Client: What surface does this minibinder cover on its target, an HNH endonuclease from Phyllobacteriaceae?

The target sequence is MPETYAPKRRDYPLSNLNDGRRLVRIQCRYCKRLHNYFPDDLIQIFGDVDVDSLAHRMKCENGKDHGTLNVEAFSPTGREAVGLRIRRLIAIKINRVPIWRE

The 86-residue starting binder is SIYMKINIEIIWEDSVSFSEVRAALNLAMRVKKEEKAIEVTATIPAKKISKKTLKKAAKLFKKNGASYKLKKNKITFTLKADDDHQ

The two are predicted to dock like this:
């Protein structure tokens, strides 16, 4: 028996943005603080989650009552691309230390 | 049985915001669960971390049962295997 066709909420994963060289803009609606990210950097942190879910996974630095963040996928073009600042994830380094027990 | 301790270093360019501190905690929790680690220690170096972000980070880590050390140029926190069973 197939599952009922319930509306899927996860139809825009971060990995889809790479095909169009799009970025993720995350902005507080109240204080207007804004950060741009590469999708691959966010995937390293959150996994290949739906783009819209980032609004609940991240919070504004300036206020706990600022509500959910505005999350937008965009392609930087023209004047918008000039001087665009992107928050870069430089590295995630993982060291695994196994401990053996008899 | 094999028990795993994991150390993570998460390096962002320049400074780090509170949103990125929350992201690091989520990563550490995801890694701990997926790897079935008894301990995950995460370090977030940065050129400068605001006092506001450090204060919010302390509250976040306390709420989630993480131990931590906070400096203007580095946040360290640890998630351990629970003897708490909470």
């Amino acid at each position: 028996m197939p599952e009922t066709y319930a509306p899927k909420r996860r139809d825009y994963p971060l990995s889809n943005l790479n095909d169009g060289r799009r970025l993720v803009r995350i902005q507080c609606r109240y204080c207007k603080r804004l950060h741009n990210y590469f999708p691959d950097d966010l995937i390293q942190i959150f996994g290949d989650v739906d783009v819209d879910s980032l609004a609940h996974r991240m919070k504004c630095e300036n206020g706990k009552d600022h509500g959910t963040l505005n999350v937008e996928a965009f392609s930087p073009t023209g004047r918008e691309a000039v001087g665009l600042r992107i928050r870069r994830l430089i590295a995630i380094k993982i060291n695994r230390v196994p401990i053996w027990r008899e | 049985s094999i028990y795993m301790k994991i150390n993570i270093e998460i390096i962002w360019e320049d400074s780090v915001s509170f949103s990125e501190v929350r992201a690091a905690l989520n990563l550490a929790m995801r890694v701990k669960k997926e790897e079935k680690a008894i301990e995950v220690t995460a370090t977030i170096p940065a050129k400068k971390i605001s006092k506001k972000t450090l204060k919010k980070a302390a509250k976040l880590f306390k709420k989630n049962g993480a131990s931590y050390k906070l400096k203007k140029n580095k946040i360290t926190f640890t998630l351990k295997a629970d003897d708490d069973h909470q």

Consultant: Its first strand pairs with the target's C-terminal strand, while its helices cover a neighbouring patch of hydrophobic and charged residues. The structures are computed, and every verdict is a prediction from a modelled interface, not a measurement. Each mutant is compared with the parent sequence, the best design so far.

Client: What does I10K do?

Consultant: It ranks far lower. Binder Ile10, in the first strand, only grazes target Ile45, Leu89, Ala91 and Ile92, and the mutant cannot be placed reliably. A charge is probably costly among these nonpolar neighbours.

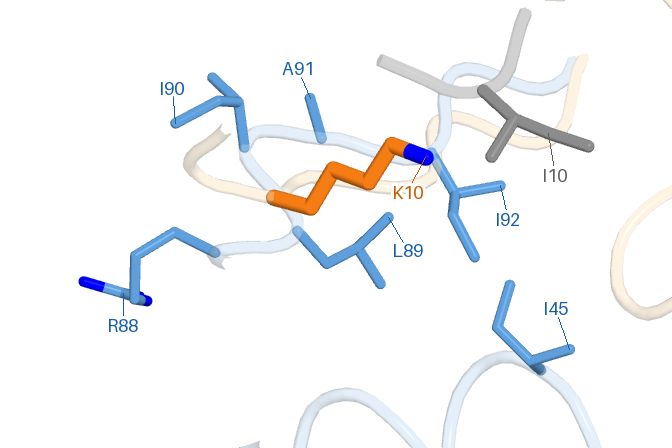
I10K is overlaid on the parent's pose near target Ile45, Leu89 and Ile92, with the old side chain gray, the new one orange and target residues blue. Throughout, dashed lines are the polar contacts of just the one model drawn; the description keeps to bonds found in a majority of the models.

Client: And S1E with W12M?

Consultant: The pair is predicted to be deleterious. In the parent's strand, Ser1 pairs with the backbone of target Arg101, and Trp12 nestles against target Tyr37, Ile45, Arg88 and Leu89. The mutant has no dependable pose. Losing the broad ring is a plausible cause, but the substitutions are not separated here.

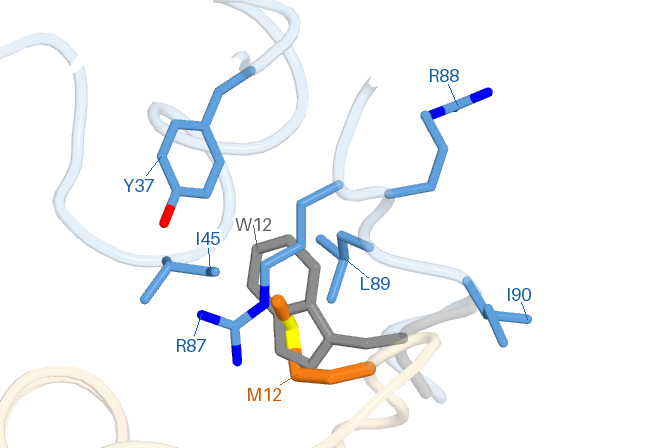
W12M is shown with target Tyr37, Ile45, Arg88 and Leu89.

Client: What about I2L with S17T?

Consultant: The modelled interface improves, and this becomes the parent sequence. Binder Leu2 touches target Pro98 as well as Trp100, and Thr17, in a loop, rests on target His35, which serine hardly reaches. Binder Arg22 also gains a hydrogen bond to the backbone of target Arg57. Either substitution could contribute.

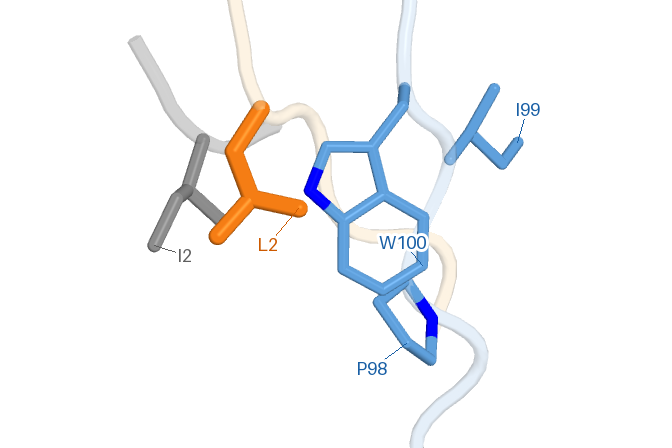
I2L is shown with target Pro98, Ile99 and Trp100.

Client: How does S1D fare?

Consultant: It is predicted to be neutral and is not kept. The backbone bond to target Arg101 survives, though binder Thr17 leaves target His35. Tolerance of an acid here hints that W12M is the costly half of the earlier pair.

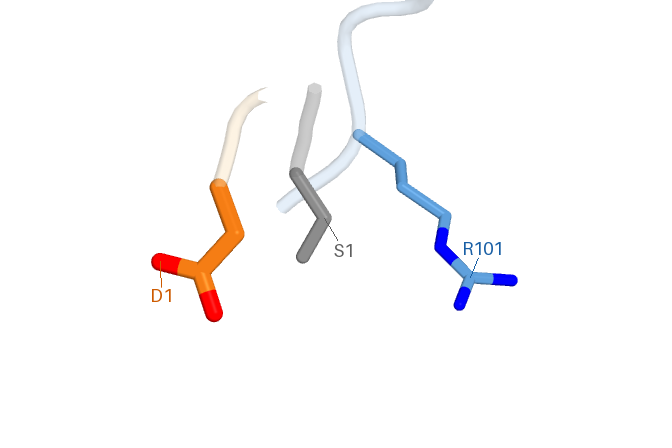
S1D is shown beside target Arg101.

Client: And I8Q?

Consultant: This mutant ranks lower. Binder Ile8 lies against target Ile94 across the paired strands, whereas glutamine merely brushes target Lys93. Its strand neighbours gain contacts, but binder Glu20 stops packing against target Tyr37. The hydrophobic pairing seems worth keeping.

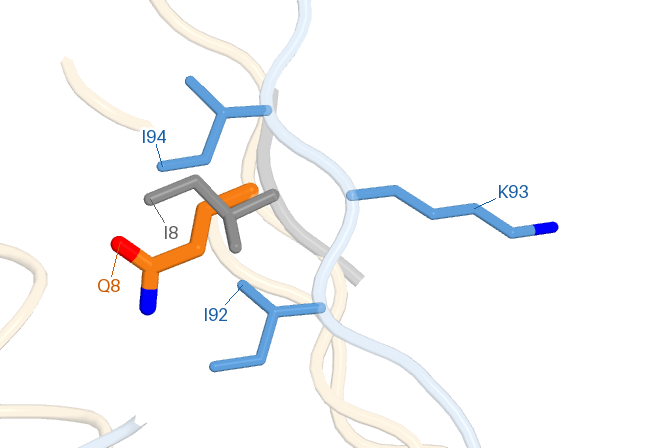
I8Q is shown with target Ile92, Lys93 and Ile94.

Client: What happens with M4L and S15P?

Consultant: The modelled interface deteriorates. Binder Met4 spans target Arg96, Val97 and Pro98, while leucine reaches only Arg96. In the binder's loop, Pro15 lacks serine's backbone hydrogen bond to target Arg87, and binder Glu13 loses its own. Despite gains elsewhere, shorter reach or a stiffer loop could explain the result.

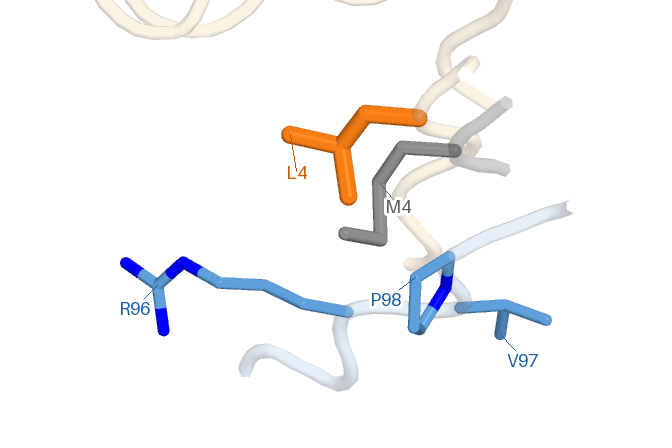
M4L is shown with target Arg96, Val97 and Pro98.

Client: And E9S with F18M?

Consultant: Together they rank lower. Binder position 9 keeps its backbone bond to target Lys93, but Met18, in the first helix, loses most of phenylalanine's contact with target Glu61. Binder Thr17, Glu20 and Arg22 also lose contacts. That points toward F18M without isolating it.

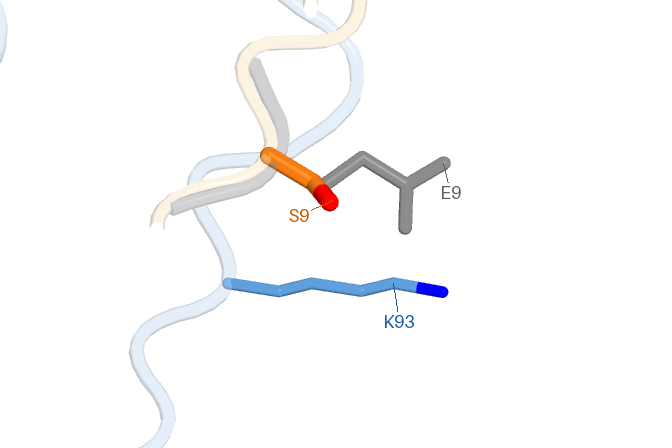
E9S is shown beside target Lys93.

Client: What does K56N do?

Consultant: It is predicted to be beneficial and joins the parent sequence. Lys56, in the binder's second helix, hydrogen-bonds to the backbone of target Cys60 and Glu61, while asparagine bonds only to Glu61. The contacts do not explain the gain, though a shorter side chain may be easier to hold still.

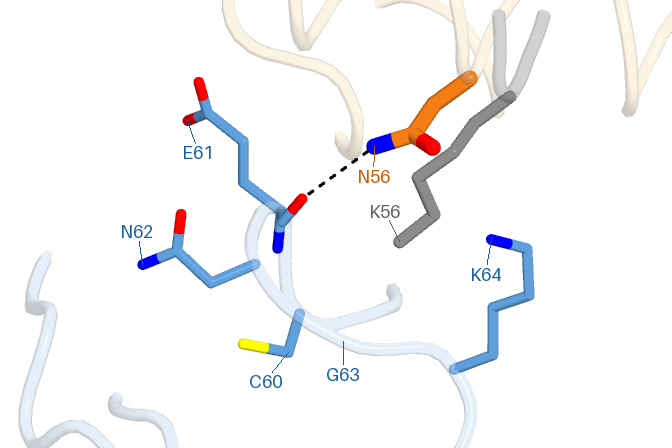
K56N is shown with target Cys60, Glu61 and Asn62.

Client: How about K80L?

Consultant: It ranks about level, so the parent sequence stands. Neither side chain at this binder loop position touches the target consistently. A new contact between binder Phe18 and target Lys59 brings no evident benefit.

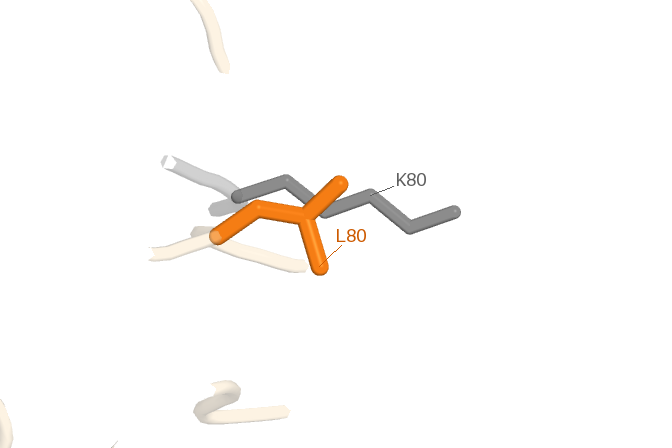
K80L is shown with no target residue close enough to draw.

Client: And N7L with R22P?

Consultant: This mutant is predicted to be deleterious. Binder Leu7 keeps the backbone bond to target Asn95 and adds contact with Val97. Binder Pro22 touches target Lys59 but lacks arginine's hydrogen bonds to the backbone of His56 and Arg57. Proline may also strain the first helix, although its share of the loss is uncertain.

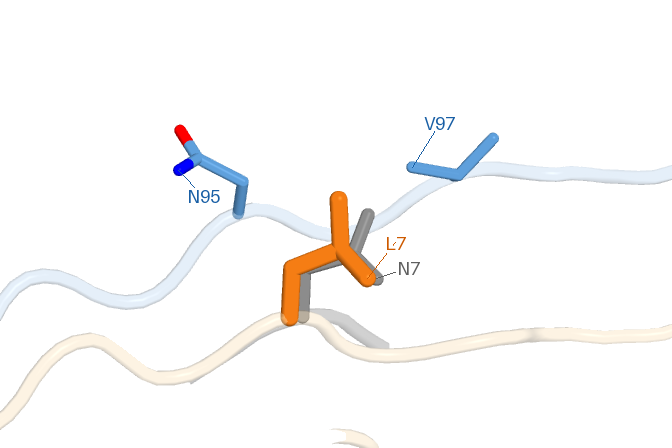
N7L is shown with target Asn95 and Val97.

Client: What about E20W?

Consultant: The modelled interface deteriorates sharply. Glu20, in the binder's first helix, packs against and hydrogen-bonds to target Tyr37 and forms a salt bridge with Arg87. With tryptophan, no trustworthy pose emerges. A bulky neutral ring presumably cannot fill that polar role.

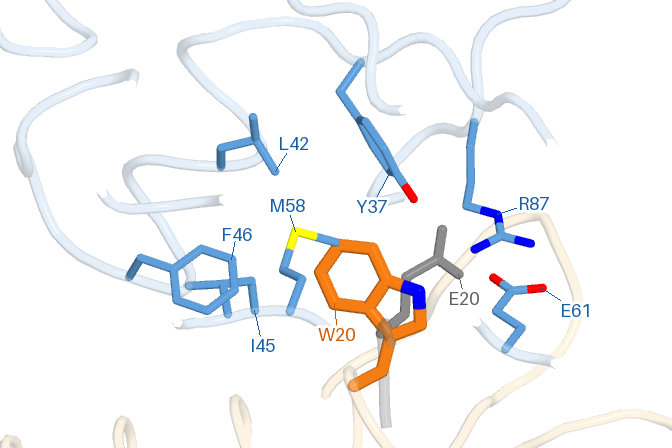
E20W is shown with target Tyr37, Phe46 and Arg87.

Client: And E20H?

Consultant: It also ranks far lower. Histidine hydrogen-bonds to target Arg87, but the salt bridge and the target Tyr37 contacts vanish, as do the backbone bonds from binder Glu13 and Ser15 to that arginine. Both mutants suggest that this site favors a carboxylate.

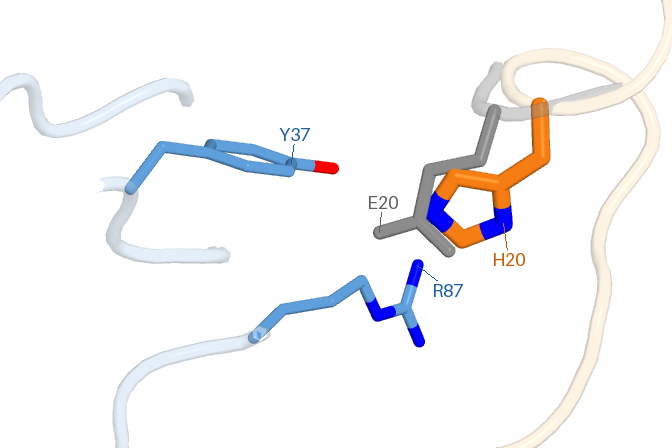
E20H is shown with target Tyr37 and Arg87.

Client: How do L2I and I10Y fare together?

Consultant: They are predicted to be strongly deleterious. Binder Ile2 gives up target Pro98, while binder Tyr10 presses against target Ile45 and Ile92, and binder Arg30 loses its bond to the Ile45 backbone. Tyrosine may be too large or polar here, so added contact need not mean a better fit.

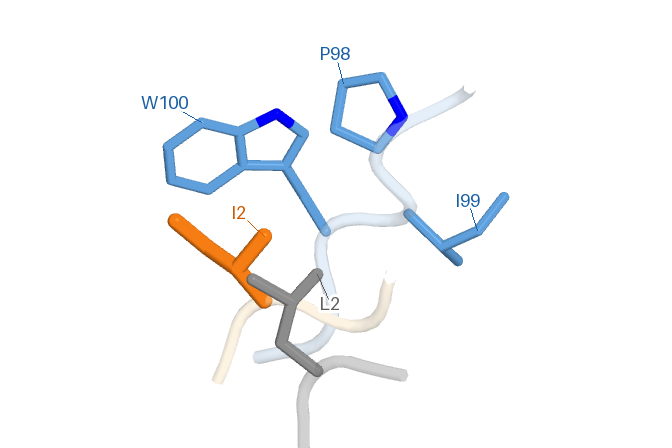
L2I is shown with target Pro98, Ile99 and Trp100.

Client: What does S19Q do?

Consultant: The ranking is essentially unchanged, and serine stays. Ser19, in the binder's first helix, touches target Met58 and bonds to the backbone of Lys59, whereas glutamine only skims them. New contacts from binder Asn26 to target Arg57 and binder Leu27 to target Ile45 may compensate.

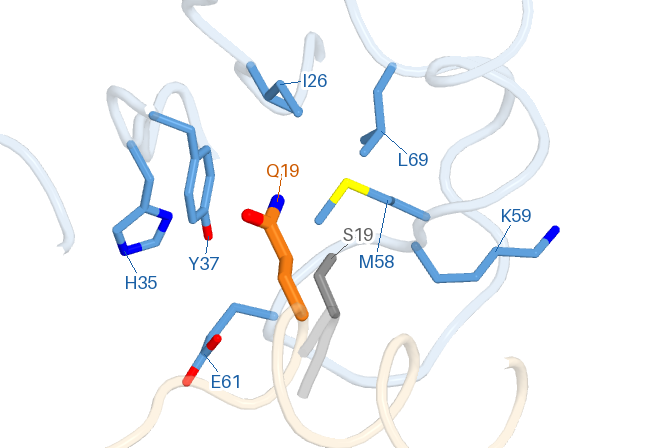
S19Q is shown with target Tyr37, Met58, Lys59 and Glu61.

Client: And W12K with R30I?

Consultant: The pair ranks far lower. The parent's Trp12 lies against target Tyr37, Arg87, Arg88 and Leu89, and its Arg30 bonds to the backbone of target Ile45 and Phe46. The mutant's placement is too uncertain to read. Lysine would bring positive charge near arginines, and isoleucine's side chain cannot hydrogen-bond, so either could hurt.

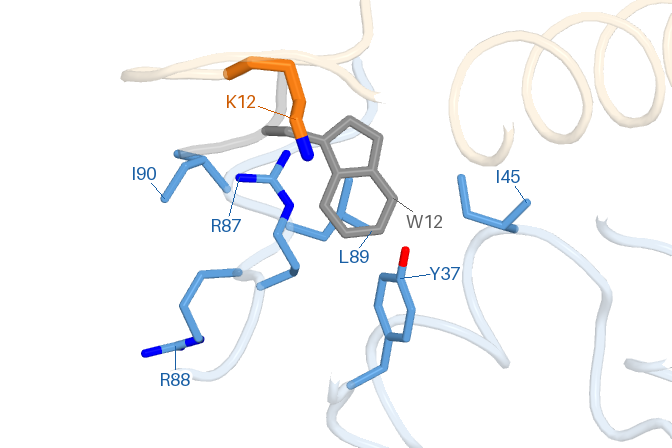
W12K is overlaid on the parent's pose near target Tyr37, Arg87, Arg88 and Leu89.

Client: What about F18W?

Consultant: It ranks higher and is carried into the parent sequence. Binder Phe18 rests on target Glu61, while tryptophan covers Lys59 too. The larger ring probably buries more of this target loop, outweighing a new approach of like charges between binder Arg22 and target Lys59.

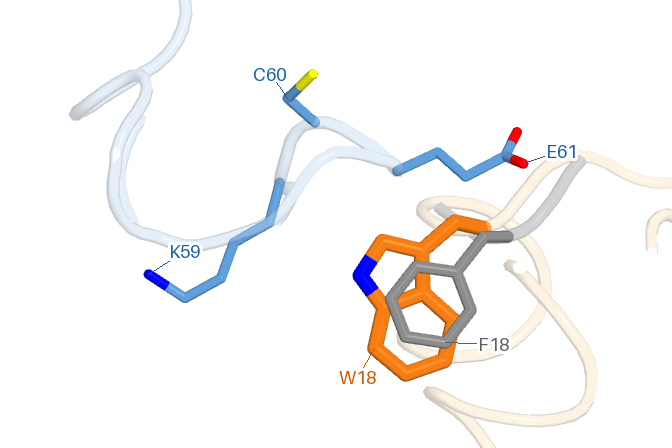
F18W is shown with target Lys59, Cys60 and Glu61.

Client: And R22K?

Consultant: The modelled interface deteriorates greatly. Binder Arg22 lies along target Lys59, whereas lysine bonds to the backbone of target Arg57, and binder Ile11 loses contact with target Lys93. These shifts hardly explain so large a drop, but positive charge alone seems insufficient.

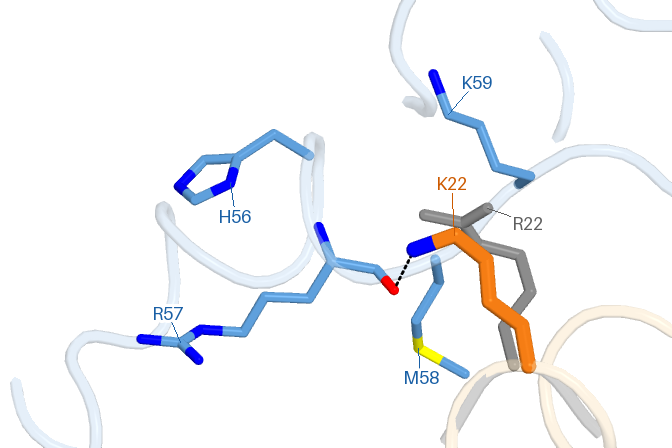
R22K is shown with target Arg57 and Lys59.

Client: What does L2I do alone?

Consultant: It is predicted to be neutral, and leucine stays. Isoleucine keeps target Trp100 and loses Pro98. By inference, I10Y drives the earlier large loss and S17T the earlier gain, although the parent sequences differ.

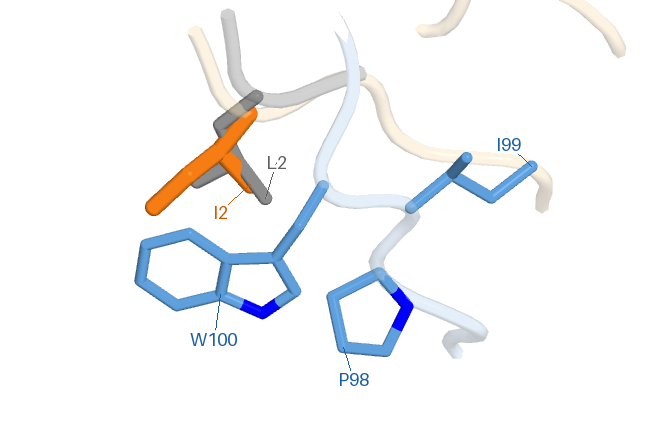
L2I is shown beside target Pro98, Ile99 and Trp100.

Client: Which design is best overall?

Consultant: The one carrying I2L, S17T, K56N and F18W. It ranks far higher than the start, and its interface is predicted with confidence.

Its sequence is SLYMKINIEIIWEDSVTWSEVRAALNLAMRVKKEEKAIEVTATIPAKKISKKTLKNAAKLFKKNGASYKLKKNKITFTLKADDDHQ

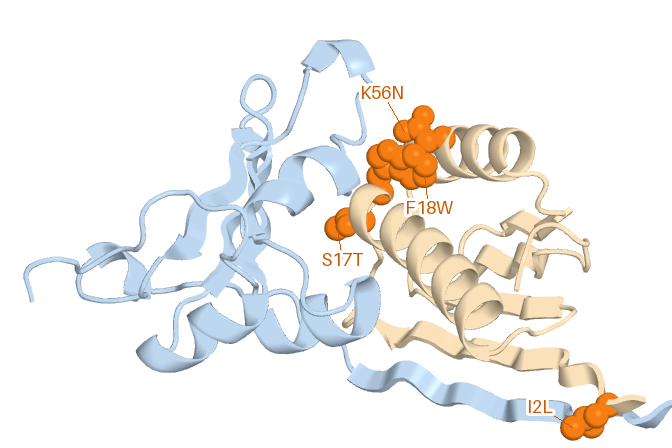
The final complex has the target in pale blue and the binder in pale orange, with side chains that differ from the start as orange spheres.

Client: So what does this target want from a binder?

Consultant: The predictions favor a strand whose backbone pairs along target Ile90 to Arg101, supported by nonpolar side chains: binder Ile8 against target Ile94, a compact Ile10, and probably Met4 and the broad ring of Trp12.

In the binder's first helix, they favor the carboxylate of Glu20 between target Tyr37 and Arg87, a large aromatic at position 18 over target Lys59 and Glu61, and arginine at 22. Binder Thr17 appears to suit target His35, while binder Asn56 and Arg30 offer hydrogen bonds to the target's backbone. Binder positions 1, 2, 19 and 80 tolerate the single substitutions tried.

They disfavor lysine or, apparently, tyrosine at binder position 10, glutamine at 8, loss of the acid at 20, and even the conservative lysine at 22. Replacing Trp12 or putting proline at 15 or 22 also looks unfavorable, though that evidence comes only from paired substitutions.